# Reading a Minibinder's Interface Through Its Mutants

The target is a MerR family transcriptional regulator from Thermotogota.

Target sequence: MEDRRKPSKEKASRPIPPDEANMPKFIISVAAKMLQLHPQTLRQYEKRGYVTPFRLGNLRLYSERDIHTINRIKELADEGIPTNGIDRILALERRIEELERLLEAYEIEIVSLKNRIRKEVPPLPVKIEVKSYEFQFYGESSKEEDEDTR

Starting binder: DDDDLISAQELIRVLSIIAPEDEGFKQARKSLAEVNEEFSYKQAIELLEYYKKYLEAKGMDTDKAEEFIEALR

Backbone model:
Amino acid sequence: MEDRRKPSKEKASRPIPPDEANMPKFIISVAAKMLQLHPQTLRQYEKRGYVTPFRLGNLRLYSERDIHTINRIKELADEGIPTNGIDRILALERRIEELERLLEAYEIEIVSLKNRIRKEVPPLPVKIEVKSYEFQFYGESSKEEDEDTR
Amino acid sequence: DDDDLISAQELIRVLSIIAPEDEGFKQARKSLAEVNEEFSYKQAIELLEYYKKYLEAKGMDTDKAEEFIEALR
Repeated sequence: MEDRRKPSKEKASRPIPPDEANMPKFIISVAAKMLQLHPQTLRQYEKRGYVTPFRLGNLRLYSERDIHTINRIKELADEGIPTNGIDRILALERRIEELERLLEAYEIEIVSLKNRIRKEVPPLPVKIEVKSYEFQFYGESSKEEDEDTR
Repeated sequence: DDDDLISAQELIRVLSIIAPEDEGFKQARKSLAEVNEEFSYKQAIELLEYYKKYLEAKGMDTDKAEEFIEALR
């Protein structure tokens, strides 16, 4: 079914952090060469709103995020997804990135709060096992598949 | 003022002072080196504000970037 040898980027599951990826640093000729596109195509993508490079006078400075977005568009187009589908997918992927960043921030804050609680009160037993939520989701504890459960 | 302009070469020098060994700053300097253009102080400030955010995200010192931004205001 999938003959995809896994894109080589699958092994690098987390490239540059989003804040670092937003640095405008590539002029249009460099960005076009990196993307194997004509510069006019990049300008069309800007007009369509897919990327918003930083404007410095007559220069357009693209970021690594801009490069990634355009590569993603090319991948989706190669899969046969029509333009309005590509637009929706990109918007959802941006939302997922935002939520992932927020989750990382909360995880850091949770660790900080746990360290403060440990200093102020004795450790408490873990009250909730997140790993068991699958069984709760199915209700009867999946009793068909656990006939010999104790 | 309308006569307040900074050249691409002057911006390259500013970026070399702020974070000379940073790979993002190296790429930005390479990009600026390919043009022979002048920019308003307002445009340069906008760019440096982006670069300050980049430095903050990497946990790097932003004092020099802020000093240049204030000097252009």

All structures and binding effects described here are computed predictions, and none has been measured.

## 1. What does L47Q+Y50V do in the binder's third helix?

Result: Predicted affinity decreases sharply. In the parent sequence, Leu47 and Tyr50 both rest against the target's Pro24 and Phe54, but the mutant cannot be placed reliably. A polar glutamine and a short valine probably cover this nonpolar patch poorly, though their effects cannot be separated. Neither swap is kept.

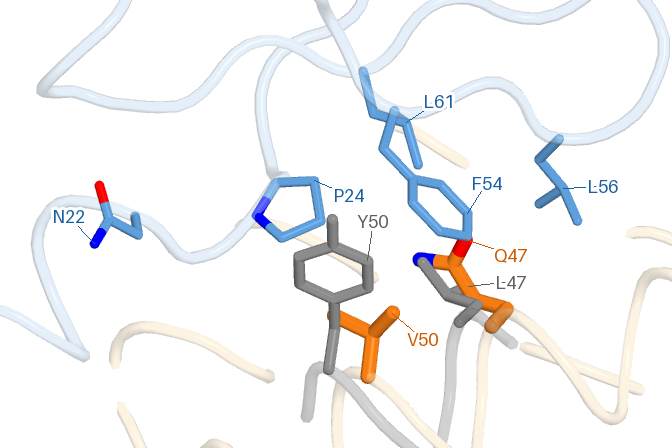
L47Q+Y50V near target Pro24 and Phe54, with old side chains gray, new ones orange and target residues blue. Here and below, any dashes link polar atoms that lie close in one sampled model; the text follows the consensus of the predictions, so the two can differ.

## 2. How does S31N+E34L fare in the second helix?

Result: The calculation strongly disfavors it. Binder Ser31 originally hydrogen-bonds to the backbone of target Lys25, while Glu34 lies against target Ile27. The mutant has no dependable binding geometry, and either swap could be responsible. The parent sequence stands.

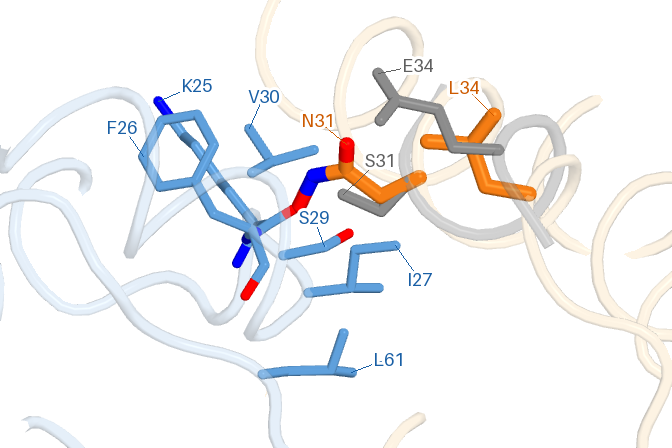
S31N+E34L with target Lys25, Phe26 and Ile27.

## 3. What follows from F39W+K53R?

Result: The pair is expected to enhance affinity and becomes the parent sequence. On a binder strand, Phe39 leans on target Leu56. Trp39 keeps that contact and adds a hydrogen bond to the Leu56 backbone, a role suited to its ring NH. In the third helix, Lys53 has no consistent partner and Arg53 only grazes target Asp19. Tryptophan is the likelier contributor, although no mutant isolates it.

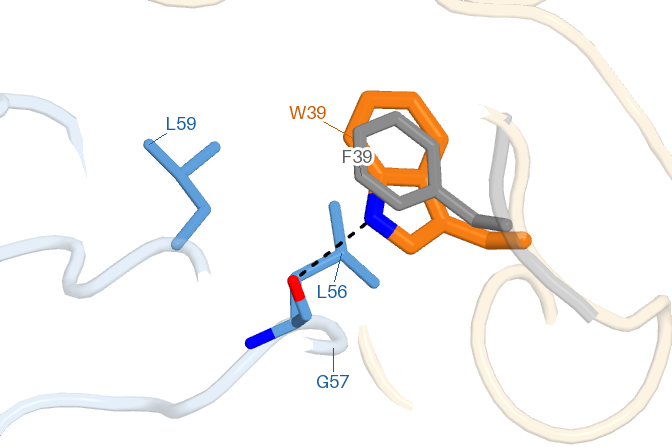
F39W beside target Leu56, Gly57 and Leu59.

## 4. What does S31N do alone?

Result: It ranks far worse and is discarded. In the current parent sequence, Ser31 hydrogen-bonds to the target backbone at Lys25 and Ile27. With asparagine, no convincing complex emerges. Both side chains are polar, so the longer amide may simply not fit where a small hydroxyl does.

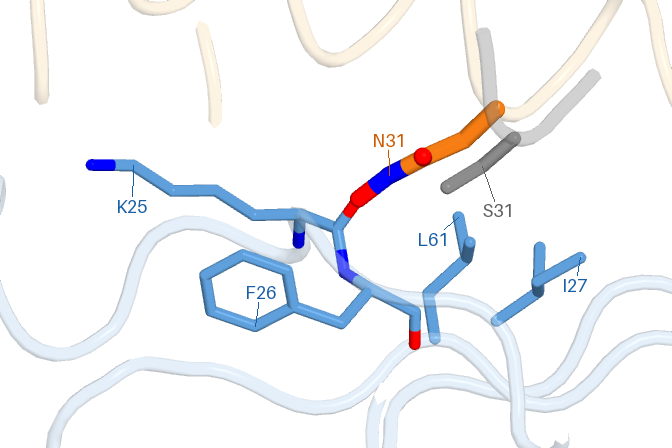
S31N beside target Lys25, Phe26 and Ile27.

## 5. Does Q27T matter, one turn along that helix?

Result: Predicted affinity is about the same, and Gln27 stays. Threonine meets target Lys25 and Phe26 as glutamine does, suggesting that a shorter side chain suffices. Elsewhere, binder Glu46 loses contact with target Phe54, and Ala57 with target Asp19 and Glu20, at little apparent cost.

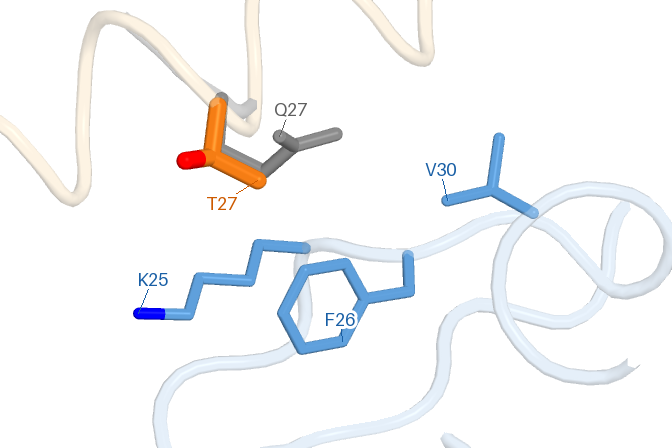
Q27T with target Lys25, Phe26 and Val30.

## 6. What happens when leucines become isoleucines in L11I+L47I?

Result: A large drop in affinity is predicted, so both leucines remain. Leu11, in the first helix, brushes target Leu56, whereas Ile11 makes no lasting contact. Ile47 retains Leu47's contact with target Phe54 and adds Pro24. Binder Trp39 gains target Leu59, while Ala57 loses target Glu20.

These contacts do not explain the loss. Isoleucine branches next to the backbone, which might disturb the binder's helices or core.

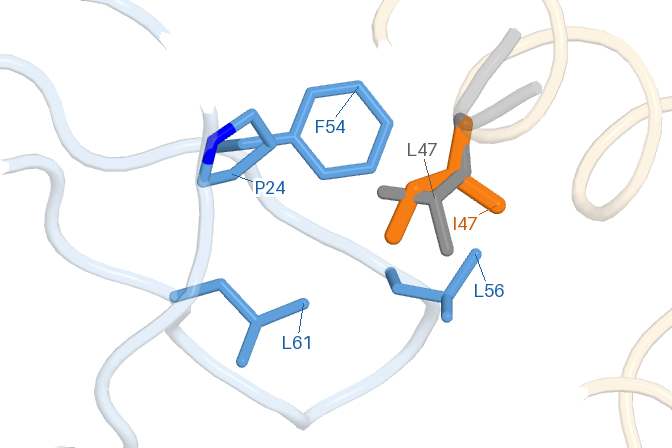
L47I among target Pro24, Phe54, Leu56 and Leu61.

## 7. How does enlarging two alanines with A28Y+A57I turn out?

Result: The mutant is heavily disfavored by the calculation and is set aside. Ala28, in the second helix, lightly touches target Met23 and Lys25, and Ala57, in the third, sits against target Asp19 and Glu20. The mutant's placement is uncertain. Tyrosine may crowd the interface at position 28, but Ile57 could also contribute.

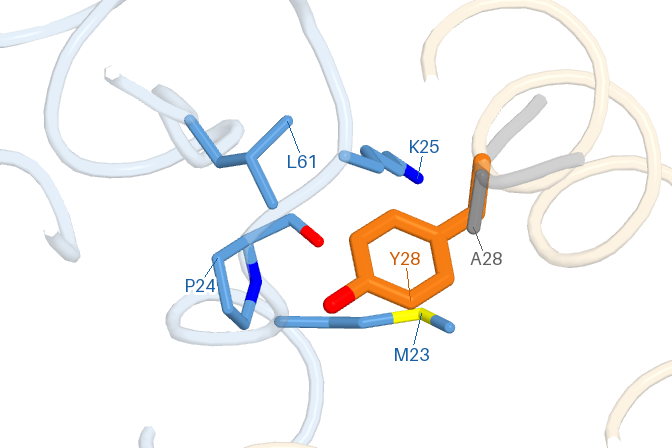
A28Y overlaid on the parent's pose, near target Met23, Pro24 and Lys25.

## 8. What is the effect of removing a hydroxyl with Y50F?

Result: The ranking is essentially unchanged, and the parent sequence is retained. Phe50 preserves tyrosine's contacts with target Pro24 and Phe54 and also reaches Asn22, while binder Ala57 loses target Glu20. The ring, more than the hydroxyl, seems to do the work here.

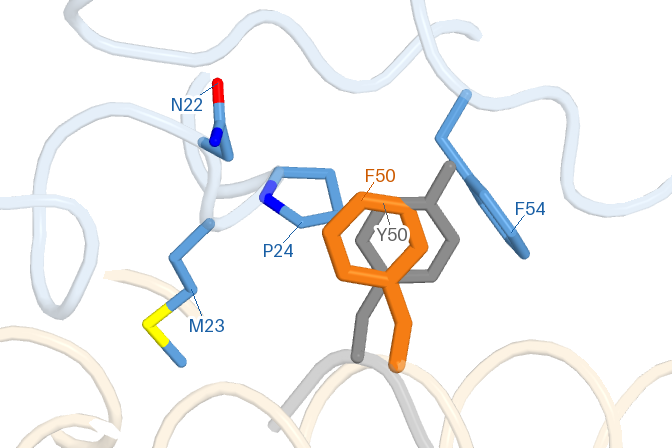
Y50F with target Asn22, Pro24 and Phe54.

## 9. Where does Y50L+Y54W rank?

Result: It ranks worse and is not carried forward. Leu50 still meets target Pro24 and Phe54. A helical turn away, binder Trp54 keeps tyrosine's contacts with target Glu20 and Met23 and adds Asp19. Binder Lys58 gains a salt bridge to Glu20, but Glu46 and Ala57 lose target Phe54 and Glu20, respectively. Giving up the ring at position 50 may outweigh the gains, though Trp54 could itself be costly.

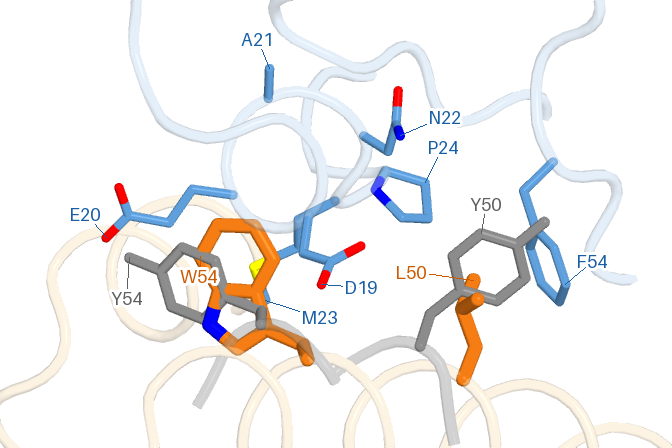
Y50L+Y54W near target Asp19, Glu20, Met23, Pro24 and Phe54.

## 10. What does the calculation make of F25L+A57E?

Result: The pair is expected to reduce affinity greatly and is dropped. In the parent sequence, Phe25 of the second helix covers target Met23, and Ala57 adjoins target Asp19 and Glu20. No trustworthy arrangement is found for the mutant. Glutamate may be repelled by those acidic neighbors, and leucine may cover the methionine less well.

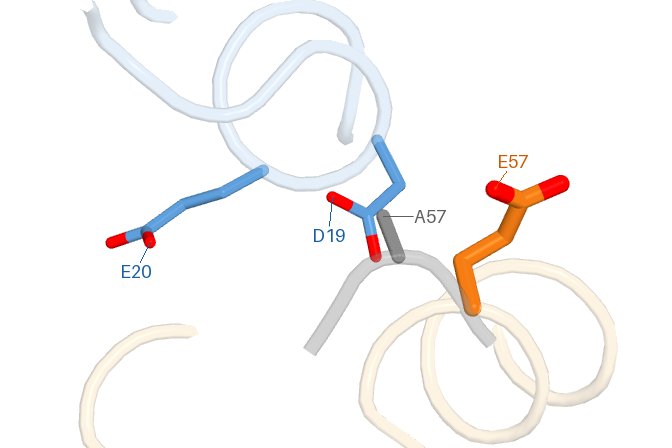
A57E beside target Asp19 and Glu20.

## 11. And what about A57S?

Result: Little change in affinity is expected, so alanine stays. Serine touches target Asp19 but no longer Glu20. Binder Glu37 also loses its hydrogen bond to the backbone of target Asn58, and Glu46 loses target Phe54. A small polar residue appears acceptable here, and those contacts look dispensable.

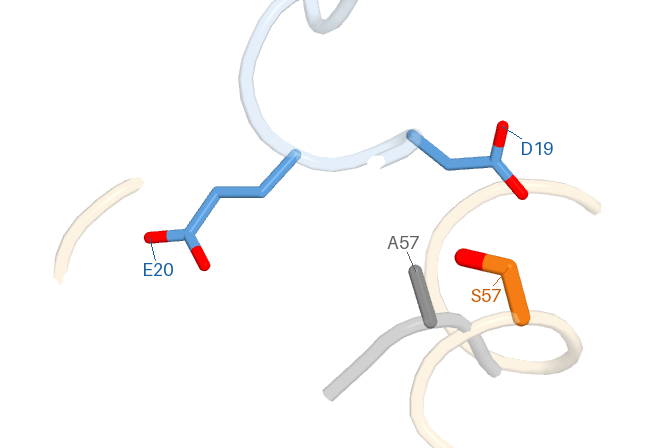
A57S beside target Asp19 and Glu20.

## 12. How does the interface respond to L47W?

Result: Predicted affinity falls steeply, and Leu47 is retained. Leucine nestles against target Phe54, whereas the tryptophan mutant has no well-defined bound position. The large ring is probably too bulky. Together with the earlier paired swaps to glutamine and isoleucine, this suggests a preference for leucine's particular shape.

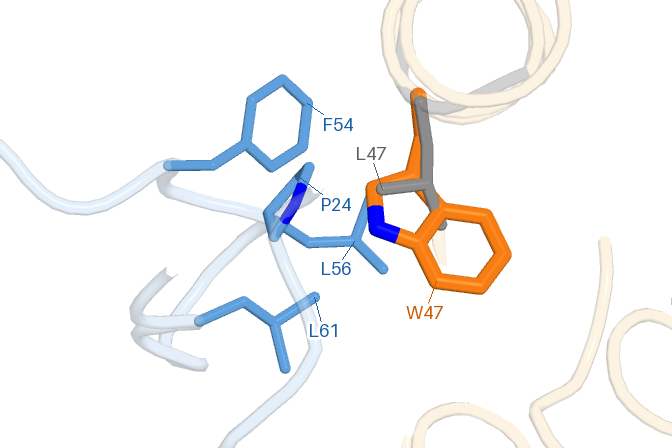
L47W overlaid on the parent's pose, near target Phe54, Leu56 and Leu61.

## 13. What does L32W bring to the second helix?

Result: This mutant ranks far worse, leaving the parent sequence unchanged. Leu32 makes only glancing contact with target Leu56 and Leu59, yet with Trp32 the complex cannot be modelled with confidence. Light contact need not mean spare room, and leucine may be supporting the binder's own fold.

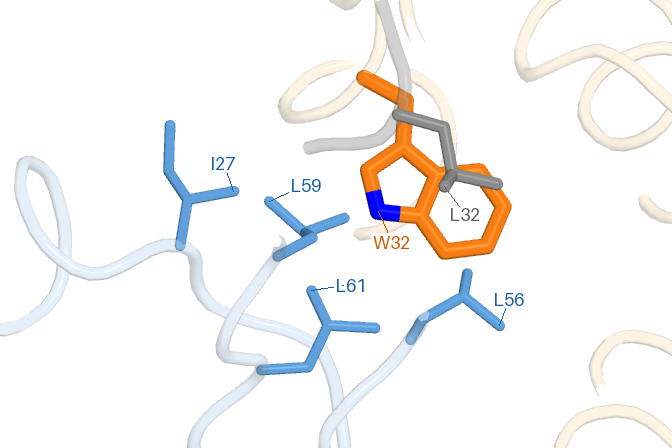
L32W overlaid on the parent's pose, near target Ile27, Leu56 and Leu59.

## 14. How does Y50W compare with the parent sequence?

Result: Predicted affinity increases, and the swap is adopted. Trp50 keeps tyrosine's contacts with target Pro24 and Phe54 and extends to Pro18, Asn22 and Met23. Its broader ring plausibly covers more of this target loop.

Other contacts shift too. Binder Ser31 and Val35 now press against target Ile27, and Leu47 reaches target Leu61. Binder Glu37, Glu46 and Ala57 let go of target Asn58, Phe54 and Asp19, respectively.

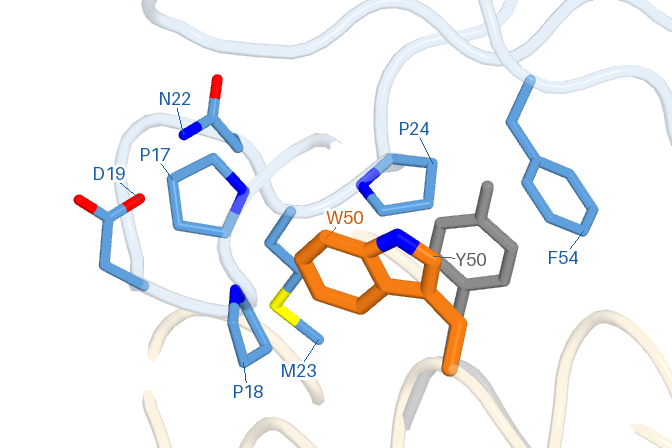
Y50W with the parent overlaid on the mutant's pose, near target Pro18, Asn22, Met23, Pro24 and Phe54.

## 15. What does S31N do with Trp50 in place?

Result: It is again strongly disfavored by the calculation, and serine stays. Asn31 keeps the hydrogen bond to the backbone of target Lys25 and lies against Lys25 and Phe26. However, it loses both serine's backbone hydrogen bond and its packing at target Ile27, supporting the idea that this site depends on a close geometric fit.

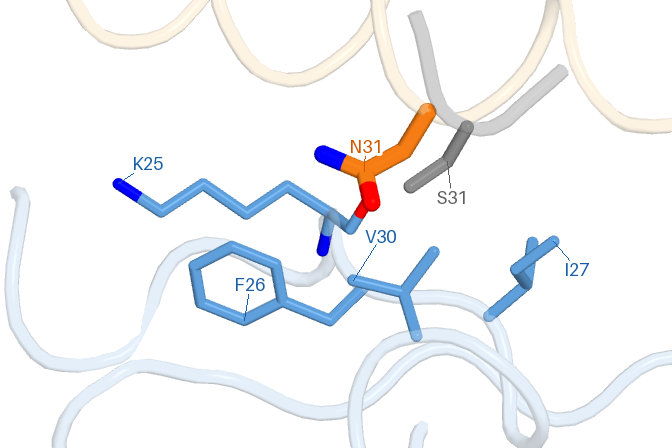
S31N with target Lys25, Phe26, Ile27 and Val30.

## 16. What comes of A57Y?

Result: The calculation favors it, and Tyr57 joins the parent sequence. Ala57 by now only skims target Pro18, whereas tyrosine lies against Pro17, Pro18 and Asp19. Aromatic rings often stack well on proline, which may explain a gain that the small serine did not provide in the earlier parent sequence.

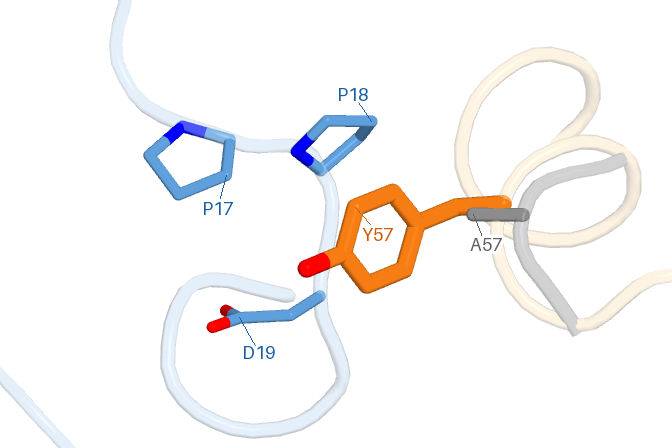
A57Y beside target Pro17, Pro18 and Asp19.

## 17. What is the effect of removing a hydroxyl with Y51F?

Result: The swap is expected to reduce affinity and is not kept. In the third helix, Phe51 still contacts target Met23 and Pro24 but cannot make tyrosine's hydrogen bond to the Pro24 backbone. Binder Gln27 also loses a hydrogen bond to target Lys25, while Ser31 and Leu47 lose packing against target Ile27 and Leu61, respectively. Unlike the hydroxyl at position 50, this one seems to help align the interface.

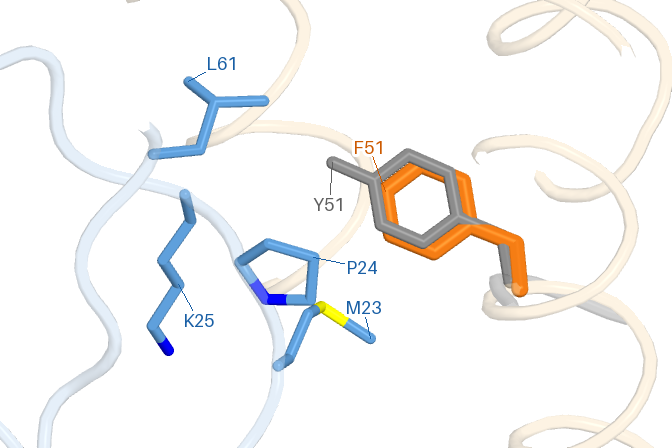
Y51F beside target Met23, Pro24 and Lys25.

## What does this target want from a binder?

The best design carries F39W+Y50W+K53R+A57Y. It ranks far better than the starting binder, and its interface is predicted with confidence.

Final binder: DDDDLISAQELIRVLSIIAPEDEGFKQARKSLAEVNEEWSYKQAIELLEWYKRYLEYKGMDTDKAEEFIEALR

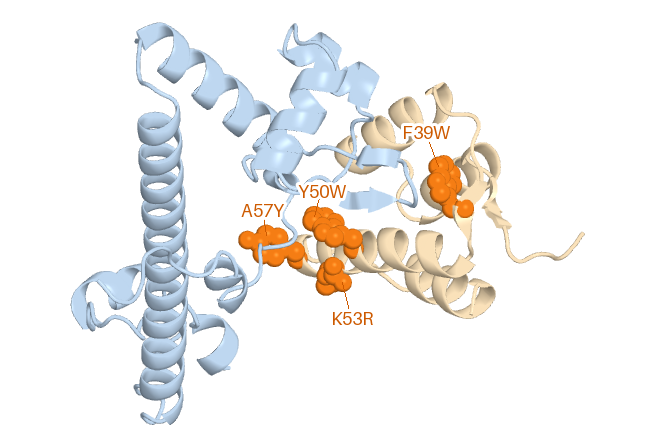
The final complex, with the target pale blue, the binder pale orange and side chains that differ from the start as orange spheres.

The predictions favor aromatic side chains along the target loop from Pro17 to Pro24. Binder Trp50 spans from this loop to target Phe54, and Tyr57 covers target Pro17 and Pro18. Binder Phe25 and Tyr54 meet target Met23, and Lys58 pairs with target Glu20, though none of these is tested alone. Trp39, favored together with Arg53, provides packing and a backbone hydrogen bond at target Leu56.

The predictions also favor keeping the hydroxyls that bond to the target backbone, on a small serine at binder position 31 and a tyrosine at 51, along with leucine at 47. Position 27 accepts glutamine or threonine. They disfavor asparagine at 31, phenylalanine at 51 and tryptophan at 32 or 47. Less certainly, because the evidence comes from paired swaps, they argue against bulk at 28, a nonaromatic residue at 50 and a negative charge at 57.